# Design review: a minibinder against a bacterial GTP pyrophosphokinase

The target is a bacterial GTP pyrophosphokinase, or possibly one domain of it. The site lies toward the C-terminal end of the sequence, across helices and their adjoining loops.

Target sequence: MDNHLLSHAIAIATESHKGQKDKYGQEYLHHPIRVMNMGRNLKERIVGILHDVVEDTEWTFEDLEKEGFSAEIIEAVRCITKTSDEEDYEEYVERCASNPIAVAVKIHDLTDNMDVRRMPCIGEKEVTRLRKYLKAYHRLMPLYMNH

The binder has 71 residues and faces the site with two helices and the loop between them.

Starting design: MSQAERNAKILRALHEVFKELLKEGKKQFPDFASIRKFLLDGFASAVRRLAKDSEAVRREGLAKLEELEAI

Computed backbone of the complex, before any changes:
């Protein structure tokens, strides 16, 4: 039963991110797959593969509910979804902190985004972005360790 | 400022970020070994790319990597 939900989540992410590229020109789908693979349990894997679906596609939280995902899964995706490009990053991180699954998936997301090996160049812009991610990582890591 | 000097400056800034990440992970992180390896591999990659044309930057980068490996 639970493996069917994960397979279904993967199918949704594959279709919804189709044609999207990351900032390095690679298929965007590789990112949520890597985040899923860091998941310590099934819920973290499902939320990991879905974490950018609402943020970066036309999919809504109502669409996810209609696909059969539990309220717990949908709430975790909501917590990790930015409300707008203008949302204060620290407020966003605090919302992630309110949900144990979102904490875990955000730590996995930060880890993938800090993968220097995938960066085409390493300059001041990249270091500035990494310092922002370090601050979020420090905030969330104690919570991640308790769950 | 020469390219080597810029690259050394970037390497030092990156080293500080990675040092803080490794110290926090070491404290209370049950899966730290895989994350630690991931971070160390990333820094090693950065050393190779930032130091490709400068032996001085390469030596500094390898010394910084050794510091991180000691954490």
């Amino acid at each position: 039963m639970d493996n069917h939900l994960l397979s279904h989540a993967i199918a949704i992410a594959t279709e919804s991110h189709k044609g999207q590229k990351d900032k390095y020109g690679q298929e965007y789908l590789h990112h949520p797959i890597r985040v899923m693979n860091m998941g310590r349990n099934l819920k973290e894997r499902i939320v990991g593969i879905l974490h950018d679906v609402v943020e970066d596609t036309e999919w809504t939280f109502e669409d996810l509910e209609k696909e059969g995902f539990s309220a717990e899964i949908i709430e975790a995706v909501r917590c990790i979804t930015k409300t707008s490009d203008e949302e204060d990053y620290e407020e966003y991180v605090e919302r992630c902190a309110s949900n144990p699954i979102a904490v875990a998936v955000k730590i996995h997301d930060l880890t993938d985004n800090m993968d220097v090996r995938r960066m085409p160049c390493i300059g001041e812009k990249e270091v500035t972005r990494l310092r922002k991610y370090l601050k979020a990582y420090h905030r969330l890591m104690p919570l991640y360790m308790n769950h | 400022m020469s390219q080597a000097e810029r690259n050394a400056k970037i390497l030092r800034a990156l080293h500080e970020v990675f040092k803080e990440l490794l110290k926090e992970g070491k404290k209370q992180f049950p899966d730290f070994a895989s994350i630690r390896k991931f971070l160390l591999d990333g820094f090693a990659s950065a050393v190779r790319r930032l130091a490709k044309d400068s032996e001085a930057v390469r030596r500094e980068g390898l010394a910084k990597l050794e510091e991180l490996e000691a954490i």

All structures and binding changes here are a computational model's assessment of predicted interfaces, not measurements. Each design is made from the best one so far, the incumbent, and compared with it.

## Helix 1 and the connecting loop

Incorporating I10L+Q28E is predicted to reduce affinity. In the incumbent, binder Ile10 on helix 1 rests against target Ile122, Gly123 and Glu124, while Gln28, at the helix's far end, grazes target Met145. The variant cannot be placed reliably. Leucine shifts the side chain's branch point and glutamate adds a charge, so either could be responsible. Neither is kept.

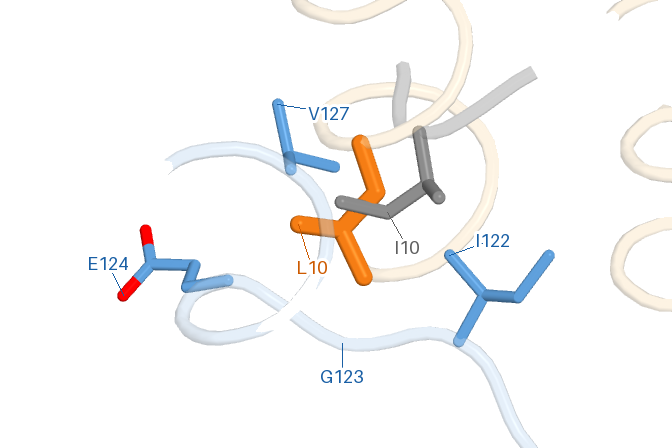
I10L beside target Ile122, Gly123, Glu124 and Val127, with the old side chain gray, the new one orange and target residues blue. The close-ups each come from a single predicted structure, whose polar contacts are dashed; the text follows the consensus of the predictions, so the two can differ.

With F29W, the modelled association with the target seems to hold. Phe29, in the binder's connecting loop, lies against target Met141 and Met145, whereas tryptophan meets Tyr137, His138 and Met141. Meanwhile, helix 1 loses contacts with target Met114, Val116 and Leu130. The larger ring may trade packing in one place for packing in another, and Phe29 stays.

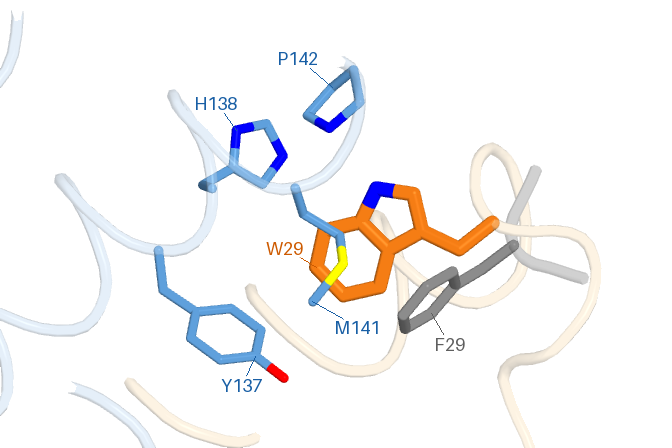
F29W near target Tyr137, His138 and Met141, with the old binder laid onto the new pose.

## Helix 2 near target Thr111

The model's output for F38M is greatly improved binding. At this position on binder helix 2, methionine touches the same target residues as phenylalanine: Thr111, Asp115 and Arg117. Elsewhere, binder Gln28 gains contact with target Met141, and binder Ile35 with target Thr111. A slim, flexible side chain probably lets the helices settle better than a rigid ring does. This design becomes the incumbent.

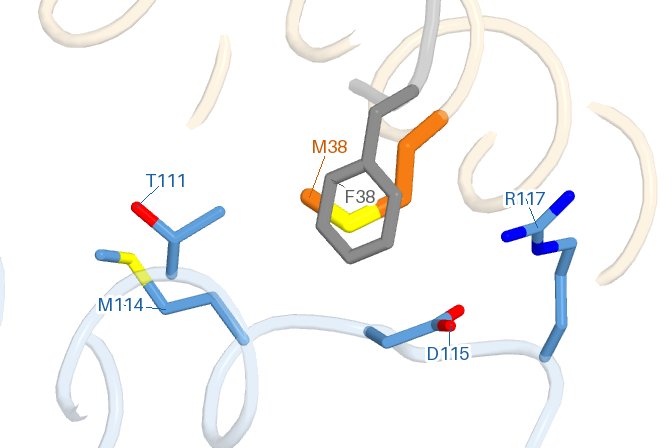
F38M among target Thr111, Met114, Asp115 and Arg117.

If M38W goes ahead, the incumbent is expected to be the better binder by far. Binder Met38 fits against target Thr111, Asp115 and Arg117, but the tryptophan variant has no dependable bound arrangement. Together with the phenylalanine result, this suggests that the spot accommodates aromatic bulk poorly. Methionine stays.

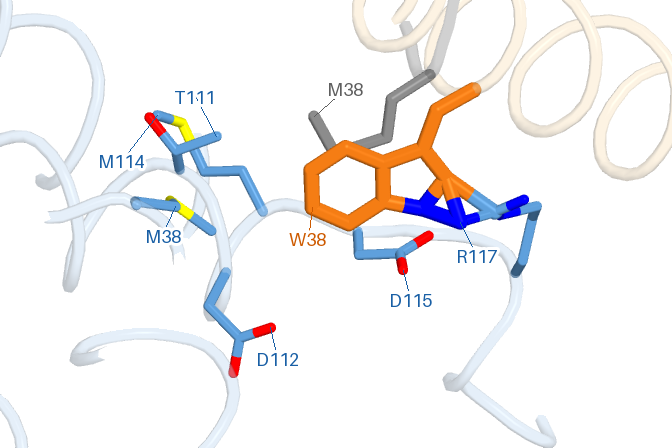
Binder edit M38W with target Thr111, Met114, Asp115, Arg117 and the target's own Met38.

## The target's Ile122 loop and the periphery

With I10D, the binder is predicted to hold the target much less firmly. Binder Ile10 covers target Ile122 and Gly123 in the incumbent, and the model is unsure where the aspartate variant sits. A carboxylate is costly to strip of water, and this largely nonpolar patch probably offers little in return. The edit is dropped.

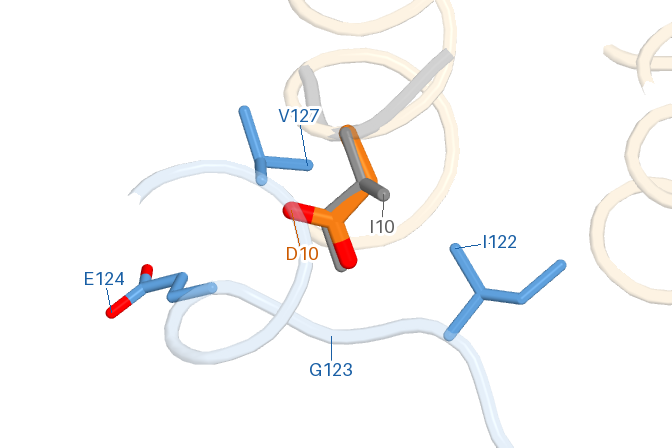
I10D near target Ile122, Gly123, Glu124 and Val127, with the variant laid onto the earlier design's pose.

Incorporating D53K is not expected to alter affinity. The position lies in a binder loop after helix 2, where neither aspartate nor lysine makes lasting contact with the target. That likely explains why even a charge reversal passes unnoticed. Asp53 is retained.

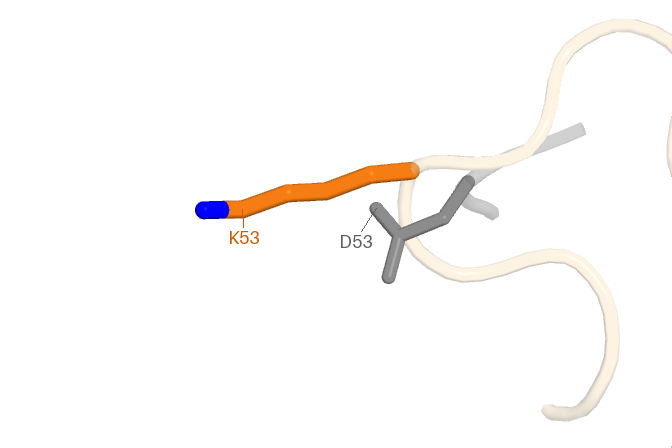
D53K, with no target residue close enough to be drawn.

With I10Q, the computed association seems to deteriorate sharply. The incumbent's packing of Ile10 against target Ile122 and Gly123 gives way to an uncertain placement. Glutamine is neutral, so charge alone is unlikely to explain the aspartate result. The simpler inference is that this patch favors a hydrophobic partner, and Ile10 remains.

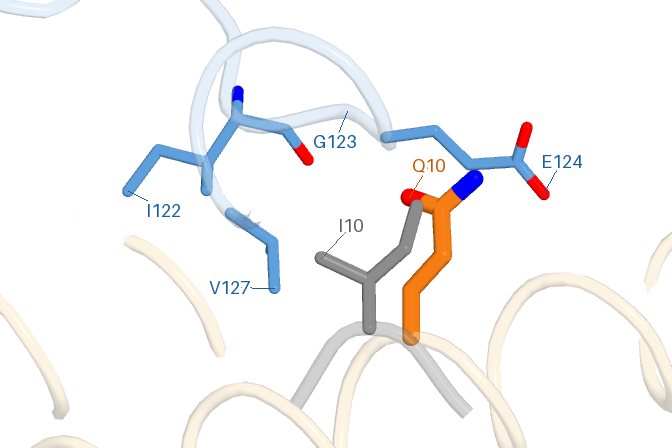
I10Q beside target Ile122, Gly123, Glu124 and Val127.

For A46N, the model reports severely impaired binding. Ala46, on binder helix 2, only brushes target Val116 and Ile122, and no trustworthy complex emerges with asparagine. A short polar amide may be stranded beside these hydrophobic residues without a hydrogen-bond partner. The incumbent stands.

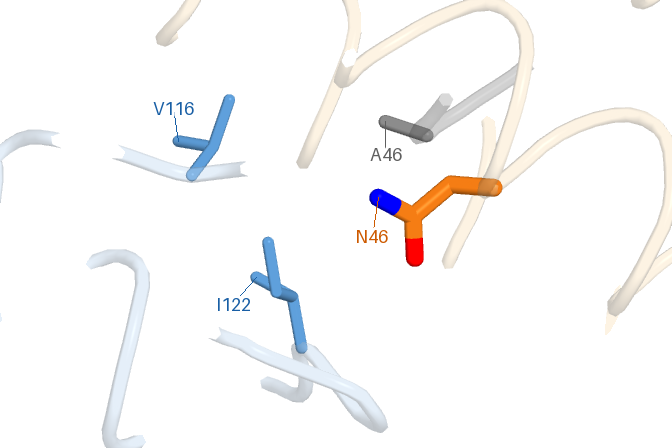
A46N next to target Val116 and Ile122.

## Along the target helix bearing Tyr137

If V17I+F29N goes ahead, the incumbent is predicted to be outperformed by a wide margin. On binder helix 1, Ile17 keeps valine's contacts with target Leu130, Arg131 and Leu134 while offering more nonpolar surface. In the loop, Phe29 lies against target Met141, Tyr144 and Met145; Asn29 keeps only Met141 of these and adds a hydrogen bond to Tyr137. Binder Ile10 also gains target Glu124 and Val127, and binder Ala13 reaches Val127.

Fuller packing, the new hydrogen bond or both could account for the result, since neither edit is tested alone. Both pass into the new incumbent.

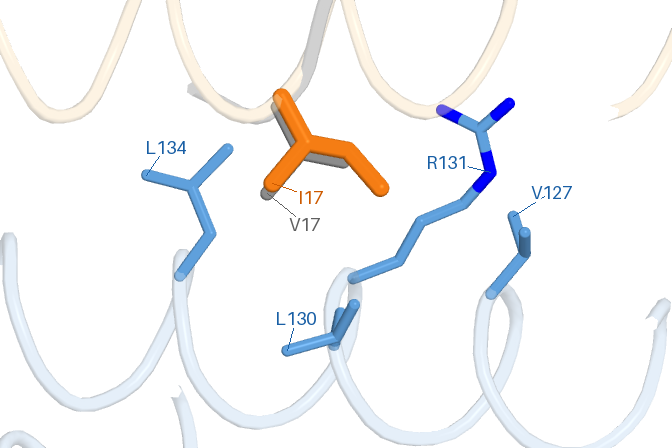
V17I facing target Val127, Leu130, Arg131 and Leu134.

With I35F, the modelled binder holds the target more firmly. Ile35 on binder helix 2 touches only target Thr111, whereas phenylalanine also reaches Met114 and Tyr137. Binder Met38 picks up Met114 as well. The ring appears to fill space between the target's helices that isoleucine leaves open, and the edit is carried forward.

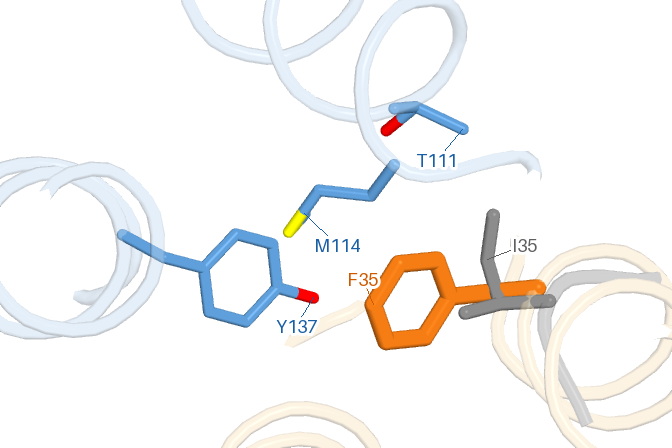
I35F among target Thr111, Met114 and Tyr137.

Incorporating D31N leaves predicted affinity about the same. Aspartate and asparagine at this binder loop position both just skim target Tyr144, so the negative charge seems to contribute little. Asp31 is kept.

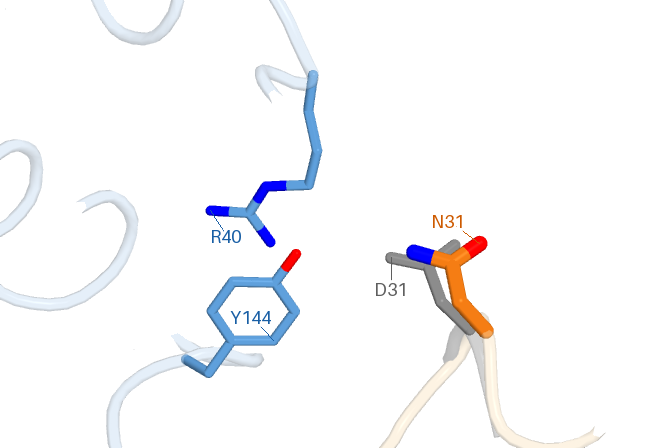
D31N near target Arg40 and Tyr144.

With E24T, the computed association appears to hold steady. Glu24 on binder helix 1 lies against target Tyr137, His138 and Met141 and hydrogen-bonds to His138. Threonine reproduces all of this, which suggests that a short, neutral polar side chain can serve as well as the acid. The incumbent is unchanged.

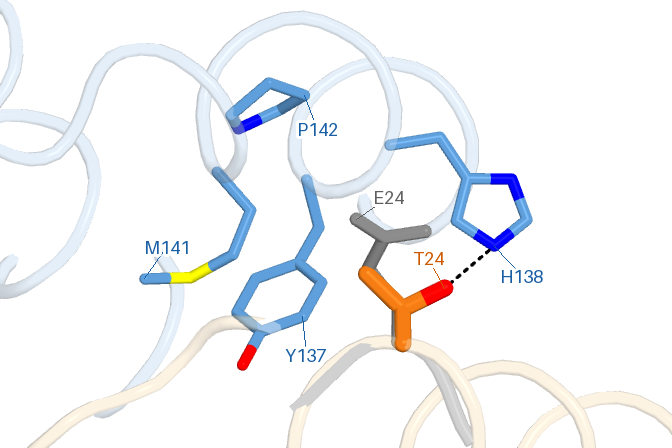
E24T beside target Tyr137, His138, Met141 and Pro142.

## Around target Val116 and Arg117, and the interface rim

The model's output for F18A+A46R is impaired binding. On binder helix 1, trimming Phe18 to alanine removes its contact with target Val116. Arg46 reaches further than alanine, lying against target Ile122 and hydrogen-bonding to the backbone of Val116 and Met119. Binder Lys9 gains a salt bridge to target Glu124, and binder Leu14 meets Ile122, but binder Ile17, Met38 and Asp41 lose packing against target Leu134, Met114 and Arg117, respectively.

The cost could come from the missing ring or from a shift imposed by arginine. Neither edit is kept.

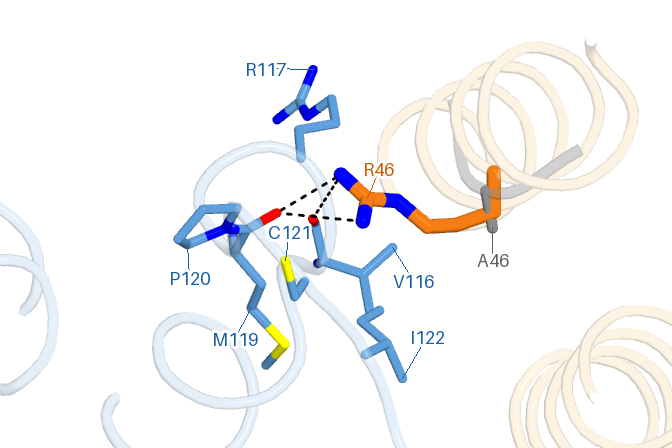
A46R alongside target Val116, Arg117, Met119 and Ile122.

If D31E+D41E goes ahead, the incumbent is expected to be matched as a binder. In the binder loop, Glu31 turns a glancing contact with target Tyr144 into packing and a hydrogen bond. On helix 2, Glu41 preserves aspartate's salt bridge to target Arg117. Binder Met38 gains contact with Arg117, while binder Arg49 loses its hydrogen bond to the backbone of target Pro120. These changes may cancel, and both aspartates stay.

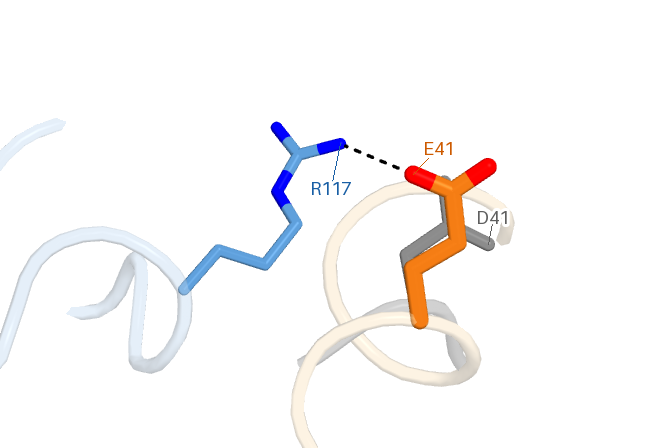
D41E next to target Arg117.

With A46L, the binder is predicted to hold the target just as firmly. Leucine settles against target Val116 and Ile122, which alanine hardly reaches, and binder Leu14 gains target Val127. However, binder Arg49 and Leu50 lose their packing against Ile122, so contact seems merely redistributed. Tolerance of leucine points to polarity, more than size, as asparagine's problem here. Ala46 is retained.

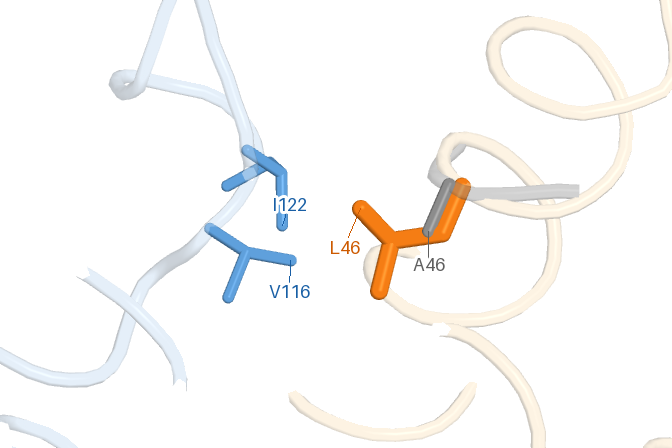
A46L beside target Val116 and Ile122.

Incorporating R49G has no clear effect on computed affinity. Arg49 on binder helix 2 hydrogen-bonds to the backbone of target Val116, Met119 and Pro120 and leans on Ile122; glycine does none of this. Binder Leu50 also loses Ile122, and binder Met38 exchanges target Met114 for Arg117. The contacts do not explain why these losses cost so little. Arg49 stays.

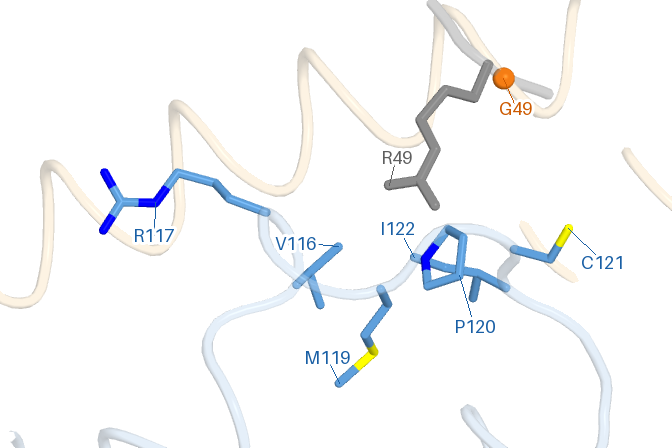
R49G near target Val116, Met119, Pro120 and Ile122.

With Q28R, the modelled association seems unchanged. At the end of binder helix 1, glutamine and arginine both rest against target Met141 and Pro142. The added charge forms no salt bridge and apparently brings no benefit, so Gln28 remains.

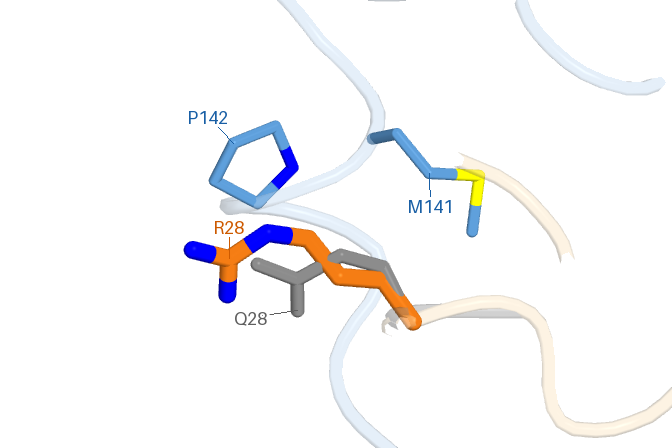
Q28R beside target Met141 and Pro142.

## What the target wants from a binder

The best design overall carries V17I+F29N+I35F+F38M. It is predicted to bind far better than the starting design, and its interface is modelled with confidence.

Final design: MSQAERNAKILRALHEIFKELLKEGKKQNPDFASFRKMLLDGFASAVRRLAKDSEAVRREGLAKLEELEAI

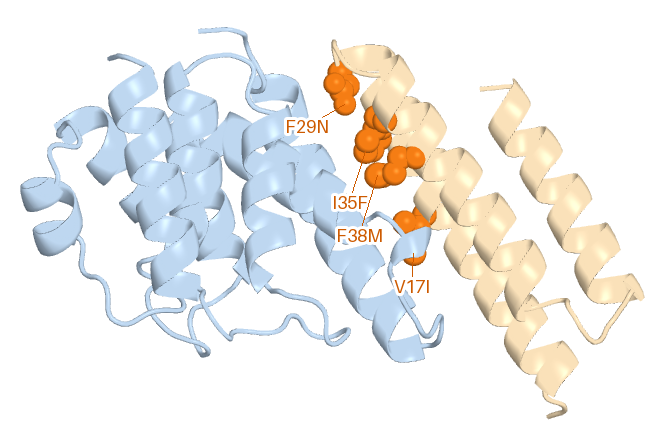
The final complex, with the target pale blue, the binder pale orange and side chains that differ from the start as orange spheres.

The predictions favor a hydrophobic stripe along binder helix 1: Ile10 against target Ile122 and Val127, Ile17 against Leu130 and Leu134, Phe18 against Val116, and Leu21 against Met114, Leu134 and Tyr137. The evidence is firmest for Ile10, since positions 17 and 18 change only in paired edits and Leu21 is never varied. In the loop, the predictions favor Asn29 hydrogen-bonding to target Tyr137, at least when accompanied by Ile17.

On helix 2, they favor an aromatic ring at position 35, spanning target Thr111, Met114 and Tyr137, and a flexible methionine at 38. Binder positions 24, 31, 41, 49 and 53 tolerate the edits tried, as does 28 with arginine, although the hydrogen bond to target His138 and the salt bridge to Arg117 persist in those variants and may still matter. Position 46 accepts alanine or leucine.

The predictions argue against polar or charged side chains at binder position 10, aromatic bulk at 38, asparagine at 46, and the pairs I10L+Q28E and F18A+A46R.